# Side-chain swaps in a minibinder against UPF0102 protein CAY53_06025

The surface covered by the binder was mostly helical, bordered by loops, a little strand and the target's C-terminal tail, and it mixed nonpolar side chains with charges of both signs. The target was UPF0102 protein CAY53_06025 from Desulfobulbus oralis, and the binder was a helical miniprotein of 68 residues.

Target sequence: MKKPDSRAAGRAGEAAAVRYLQAKGYKILARNFYRAFAEVDIIAQDRDTLVFVEVKARSSARYGSPAEAVTAAKRLRLSKIALEYMMQAGLEQCPARFDVIAVQLDHEGHAMHLEQIENAFETAI

Starting binder: DDEKEKELTEKIEFLIKRFKRIYARAAKKDDDEDRETAEKRFESIIKKLKQASNIEEARKAIKKFLKQ

This is the structural model for those sequences.
Amino acid sequence: MKKPDSRAAGRAGEAAAVRYLQAKGYKILARNFYRAFAEVDIIAQDRDTLVFVEVKARSSARYGSPAEAVTAAKRLRLSKIALEYMMQAGLEQCPARFDVIAVQLDHEGHAMHLEQIENAFETAI
Amino acid sequence: DDEKEKELTEKIEFLIKRFKRIYARAAKKDDDEDRETAEKRFESIIKKLKQASNIEEARKAIKKFLKQ
């Protein structure tokens, strides 16, 4: 039975994004980093740079764009949580950026297409 | 002792730089009262960061400000 499930698609999309980043040589530092006001899906390191990643996943059977814009309010919340992570990890001096990874999944939850959008919005960090 | 102070100063400078990028636009409000209040709050936190005795004090000040 192949029904779209947003929770399952989200987990599959995140897993696909992690594998994609690891294959490119990124080091995965954290997944689903929570604070009261926001969550960051993946925190990774690309050489010297901290990369905070928003994953947007959709099943291939669903209508819609996989690269939806991140609202200004969410950009601010993500910037605050990124700063908090950097303070907690002692990485305040690392360069940082925000990326979006758009993942299209088939009905089985396998990635059909994956696009990394580097510096997806103006960084506030 | 001098080396430890240099390390703290460098960390504080980076914290200030990143913090300014996040909140620089708070001072661009149209309402003169709200803008003045935001600017004073921002200046106060920057002064606190420059005077911090250790990195934990600086982190605590930022964390408190972020909750507002």
């Amino acid at each position: 039975m192949k029904k779209p499930d947003s929770r399952a698609a989200g987990r599959a999309g995140e897993a696909a994004a992690v594998r994609y980043l690891q294959a490119k040589g990124y080091k995965i530092l954290a997944r689903n980093f929570y604070r009261a006001f926001a969550e960051v899906d993946i925190i990774a390191q690309d050489r010297d740079t901290l990369v905070f990643v928003e994953v947007k996943a959709r099943s291939s059977a669903r209508y819609g764009s996989p690269a939806e814009a991140v609202t200004a309010a969410k950009r601010l919340r993500l910037s605050k949580i990124a700063l908090e992570y950097m303070m907690q990890a002692g990485l305040e001096q690392c360069p940082a950026r925000f990326d979006v990874i758009a993942v299209q999944l088939d009905h089985e939850g396998h990635a059909m297409h994956l696009e990394q959008i580097e510096n997806a919005f103006e960084t506030a960090i | 002792d001098d080396e430890k102070e240099k390390e703290l100063t460098e960390k504080i400078e980076f914290l200030i730089k990143r913090f300014k990028r996040i909140y620089a636009r708070a001072a661009k409000k149209d309402d003169d009262e709200d803008r003045e209040t935001a600017e004073k709050r921002f200046e106060s936190i920057i002064k606190k960061l420059k005077q911090a005795s250790n990195i934990e004090e600086a982190r605590k000040a930022i964390k408190k400000f972020l909750k507002q």

All structures and binding changes described here were predicted by computer, and none was measured. Each trial made one or more swaps in the template, the best design up to that point, and was compared with it. The first template was the starting binder, which could not be placed on the target with confidence.

## Trial 1: I22Q

I22Q, in binder helix 1, came out behind in the prediction. It exchanged a branched hydrocarbon for a polar amide, but neither design had a reliable pose, so contacts could not explain the loss.

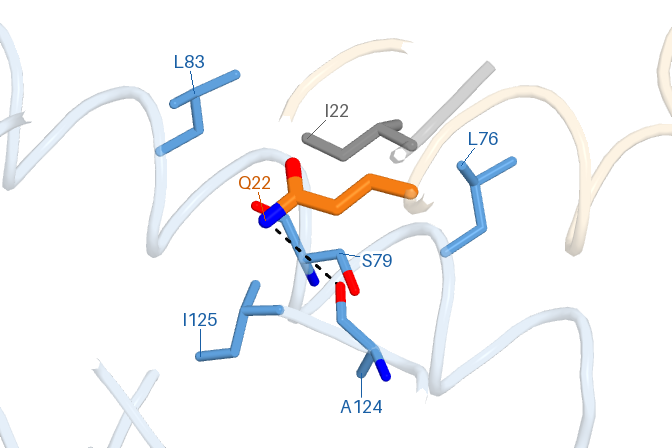
The I22Q swap near target L76, S79 and L83, with the old side chain in gray, the new one in orange and target residues in blue. Here and below, any dashes link polar atoms that lie close in one sampled model; the text goes by what most predictions agree on, which may be fewer bonds.

## Trial 2: E10S+Y23R+R59V

E10S+Y23R+R59V was inferior by the score. Helix 1 lost an acid and traded an aromatic ring for a positive charge, while helix 3 lost an arginine. The placement remained uncertain, and no single swap could be blamed.

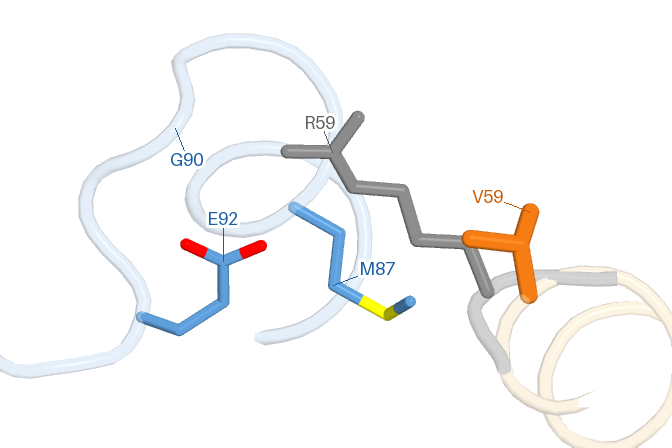
The R59V swap with target M87, G90 and E92.

## Trial 3: L15F

L15F was predicted to be damaging. Phenylalanine kept this helix 1 position nonpolar but made it bulkier. Without a dependable pose before or after, it was unclear whether that bulk mattered at the interface.

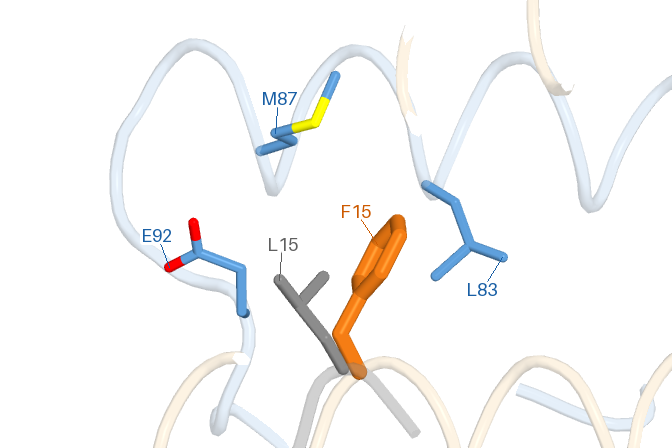
The L15F swap beside target L83, M87 and E92.

## Trial 4: R18L+F19R+K63P

The prediction put R18L+F19R+K63P behind the starting binder. Charged and nonpolar character changed places in helix 1, and helix 3 received a proline, which tends to break helices. Any of these could have hurt, and there was no trustworthy pose to consult.

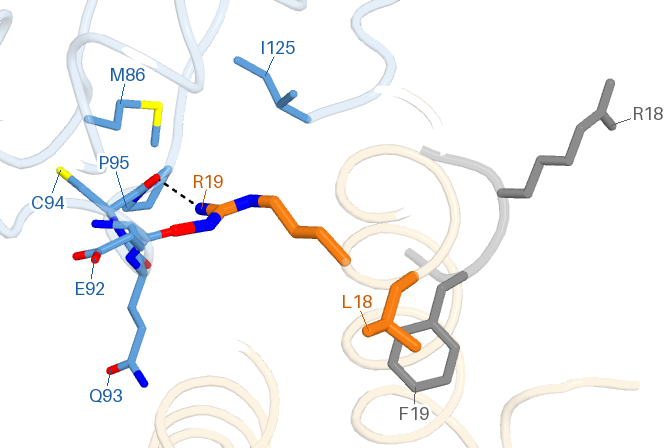
R18L and F19R near target M86, E92, C94 and I125, with the old binder superimposed on the new pose.

## Trial 5: K63R

K63R was predicted to be advantageous, and the variant became the template. The binder now took a well-defined pose, with R63 in helix 3 lying against target E84. Arginine kept the positive charge of lysine, so its longer reach and broader charged group may have suited that glutamate better.

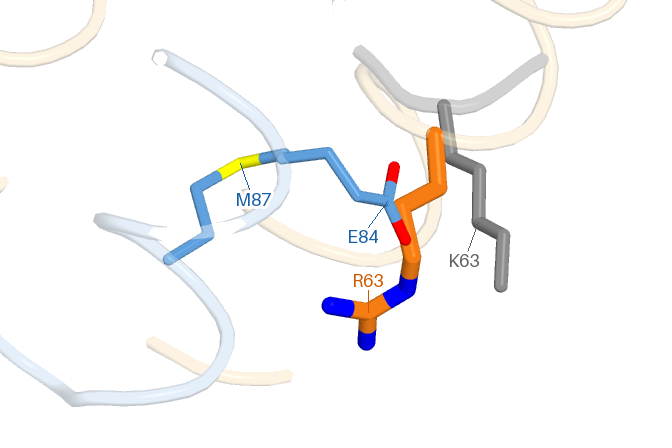
The K63R swap with target E84 and M87.

## Trial 6: I22P

I22P came out far behind in the prediction. In the template, binder I22 had nestled against target S79, K80, L83 and A124, whereas the variant had no reliable placement. Proline lacks the backbone NH needed for a helical hydrogen bond and probably distorted helix 1 where it met the target.

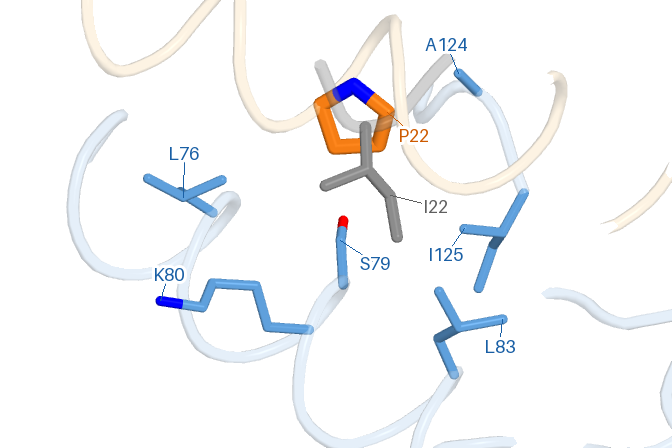
The I22P swap among target S79, K80, L83 and A124.

## Trial 7: R18E

By the score, R18E was far inferior. Binder R18 had rested on target L83 and M86 and hydrogen-bonded to the backbone of target E92 and C94. With glutamate the pose became uncertain, plausibly because a carboxylate cannot donate hydrogen bonds to backbone carbonyls and would be repelled by target E92.

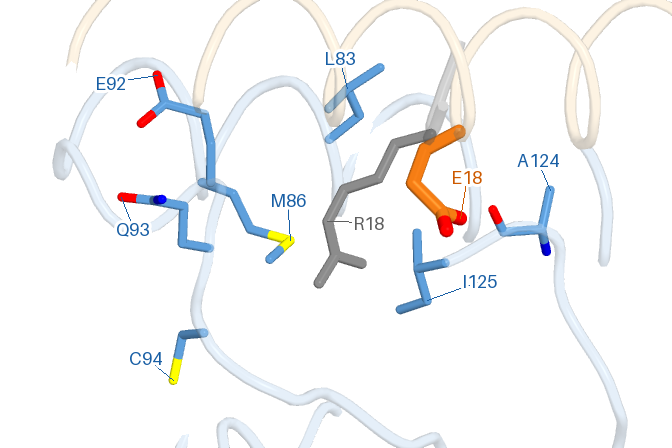
R18E near target L83, M86, E92 and C94, with the variant superimposed on the earlier design's pose.

## Trial 8: R59M

R59M was predicted to be damaging. Binder R59 had lain against target M87, hydrogen-bonded to its backbone and formed a salt bridge with target E92. The variant could not be placed confidently. Methionine offered length without the charged tip, which suggested that the polar links mattered.

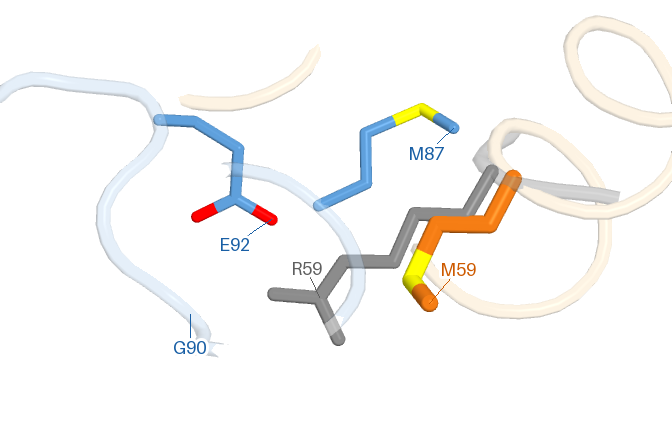
The R59M swap beside target M87, G90 and E92.

## Trial 9: I22V

I22V came out ahead in the prediction and was carried forward. Valine kept the contacts with target S79, K80 and L83, although both it and binder R21 lost touch with target A124. Elsewhere, binder R18 reached target I125, binder R25 met target R75, and binder I62 met target L83. A smaller side chain that was still nonpolar may have let the neighboring residues settle closer.

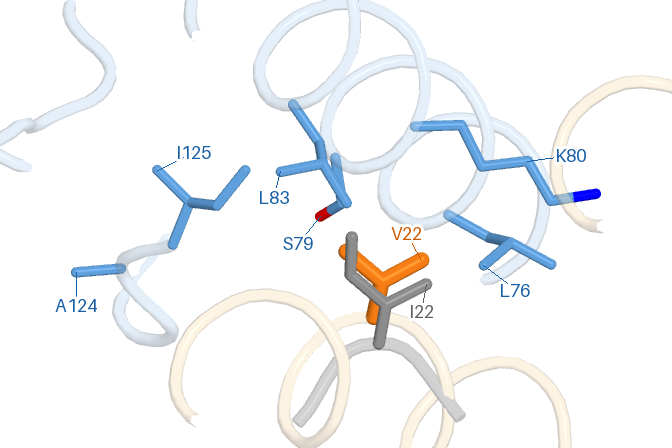
The I22V swap among target S79, K80, L83 and A124.

## Trial 10: R59P

R59P was predicted to be severely damaging. The arginine that had engaged target M87 and E92 was gone, and so was any dependable pose. Proline probably added a distortion of helix 3 to the loss of those links.

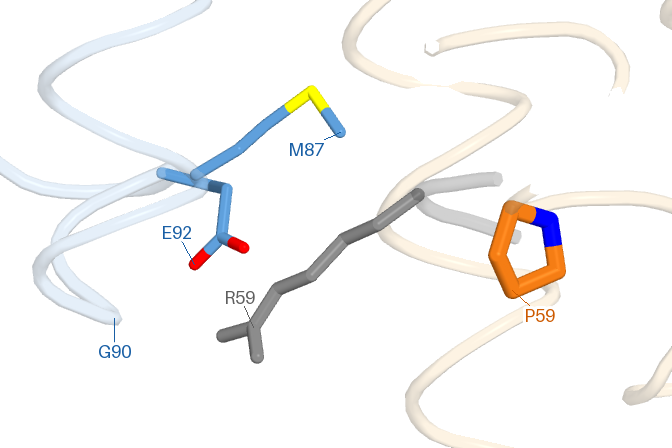
The R59P swap with target M87, G90 and E92.

## Trial 11: K67Y

K67Y was far superior by the score and joined the template. The lysine, near the end of helix 3, had made no lasting contact, whereas tyrosine lay against target R35 and F37. Binder L66 also reached target F37, binder R63 met target M87, and binder F65 met target K80. An aromatic ring suits the flat faces of phenylalanine and arginine, and it may have anchored this end of the helix.

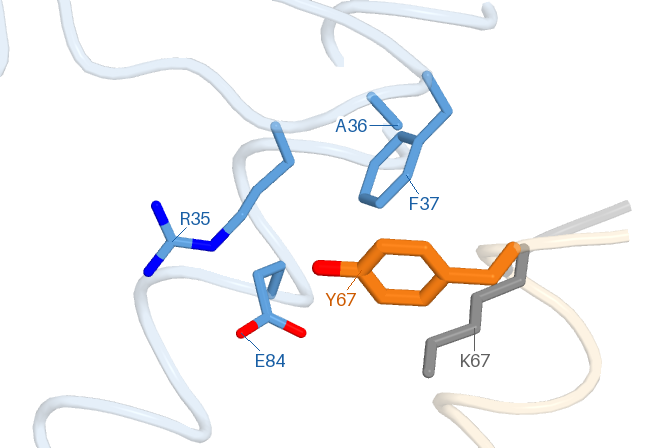
The K67Y swap near target R35, F37 and E84.

## Trial 12: R18E

Repeated on the newer template, R18E came out far behind in the prediction. Here binder R18 had touched target M86, E92 and I125 while still bonding to the backbone of target E92 and C94. The pose again became unreliable, so the gains elsewhere apparently could not offset this charge reversal.

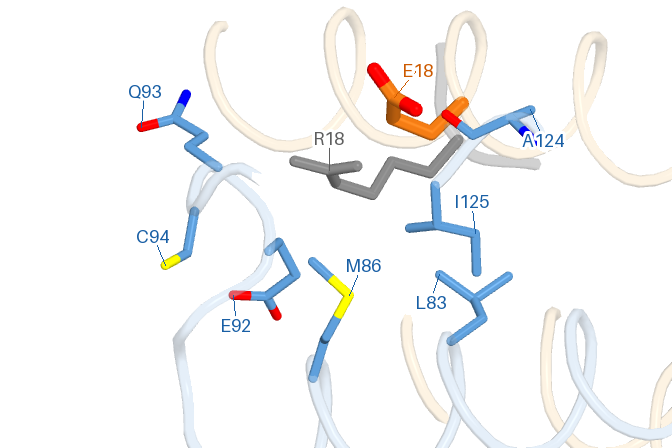
The R18E swap among target M86, E92, C94 and I125.

## Trial 13: R25W

R25W was inferior by the score. Binder R25 had leaned on target R75 and L76 and hydrogen-bonded to the backbone of target E122. Tryptophan touched target R75 and A124 and removed a close pairing of positive charges, but gave up the other two interactions. Binder R21 and V22 gained hydrogen bonds to the backbone of the target's tail, while V22 left target L83. The losses seemed to outweigh the relief from repulsion.

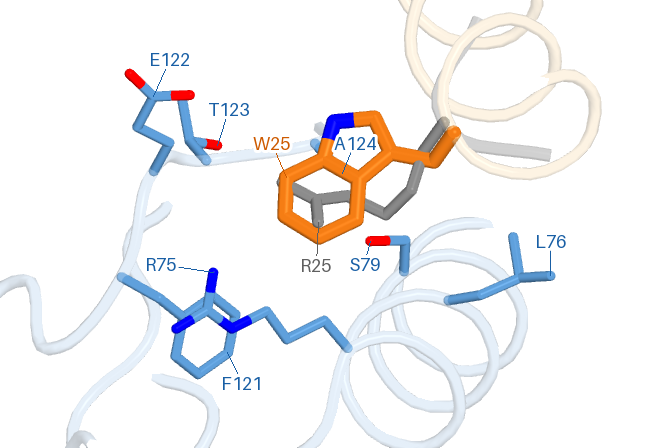
The R25W swap near target R75, L76, E122 and A124.

## Trial 14: K29Y

K29Y was predicted to be tolerated, scoring about level with the template, and was not kept. Lysine had only grazed target A72, and tyrosine sat more fully against it. That added contact brought no evident benefit.

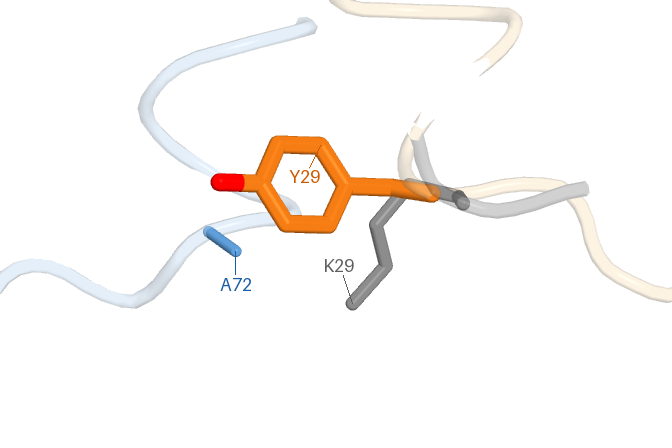
The K29Y swap beside target A72.

## Trial 15: L66M

L66M fell behind in the prediction. Binder L66 had touched target F37, K80 and E84, and methionine kept only E84. Binder R25 also lost its packing against target R75 and L76, although binder V22 and Y23 gained contacts with target I125 and K80, respectively. Branched leucine may have fitted this template better than the more flexible methionine.

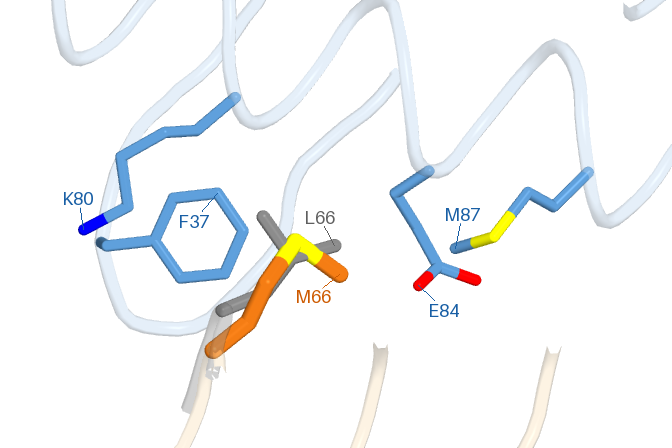
The L66M swap among target F37, K80 and E84.

## Trial 16: K29L+R59H+F65Y

K29L+R59H+F65Y was predicted to be advantageous, and all three swaps entered the template. Where lysine had brushed target A72, binder L29 covered the nonpolar patch of target A72, A73 and L76. Binder H59 stayed against target M87, without the backbone bond, and replaced the salt bridge to target E92 with a hydrogen bond. Binder Y65 touched target K80 more lightly than phenylalanine had.

Elsewhere, binder K11 gained a salt bridge with target E92 and contact with target Q93, while binder V22 drew away from target K80 and L83. The added nonpolar cover and new salt bridge may have helped, but no swap was tested alone.

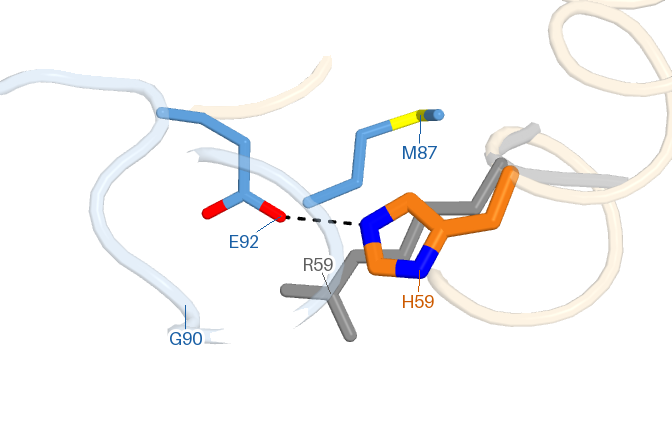
The R59H swap with target M87, G90 and E92.

## Trial 17: L66M

On this template, L66M came out about even in the prediction, and leucine stayed. Methionine now preserved the contacts with target F37, K80 and E84. This may explain why a swap that had been damaging in trial 15 was tolerated here.

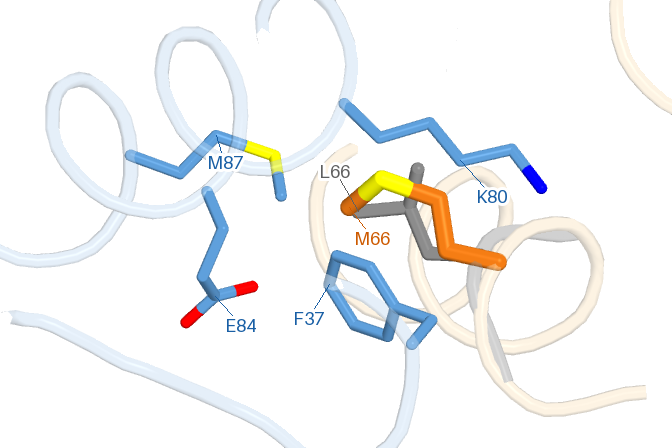
The L66M swap near target F37, K80, E84 and M87.

## The best design: I22V+K29L+R59H+K63R+F65Y+K67Y

The design from trial 16 was the best overall. It was far superior to the starting binder by the score and had a confidently predicted interface formed by helices 1 and 3.

Final binder: DDEKEKELTEKIEFLIKRFKRVYARAAKLDDDEDRETAEKRFESIIKKLKQASNIEEAHKAIRKYLYQ

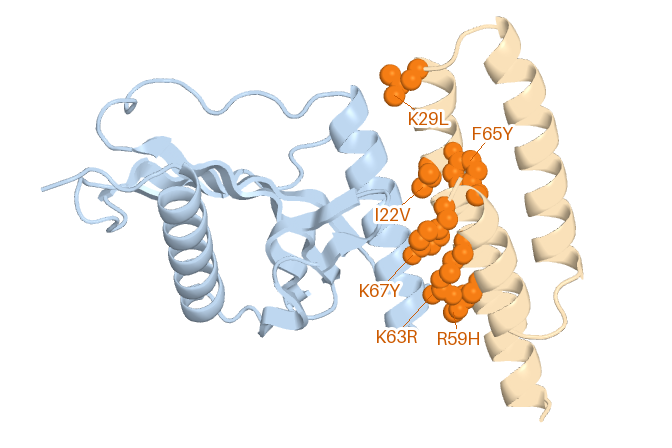
The whole final complex, with the target in pale blue, the binder in pale orange and side chains that differ from the start as orange spheres.

## What the predictions favored

On binder helix 1, the predictions favored arginine at 18, whose stem lay on target L83, M86 and I125 and which hydrogen-bonded to the target's loop backbone. Position 22 did best with a small nonpolar side chain, and position 25 with arginine over tryptophan. Leucine at 29 matched the target's nonpolar patch, though its support came only from a combined trial. Binder E10, K11, F14, L15, R21 and A26 completed this face.

On binder helix 3, the favored side chains were arginine at 63, which ended in a salt bridge with target E84, and tyrosine at 67 against target F37, the swap with the largest predicted gain. Position 59 appeared to need a residue able both to rest on target M87 and to make a polar link to target E92, as arginine and histidine did. Binder I62 and L66 supplied nonpolar packing, with methionine at 66 at best an equal.

The predictions argued against proline within either helix, an acid at binder position 18, glutamine at 22, phenylalanine at 15 and a purely nonpolar residue at 59. Overall, they favored compact nonpolar side chains over the target's helical face, hydrogen-bond donors toward its loops and glutamates, and an aromatic ring beside its F37.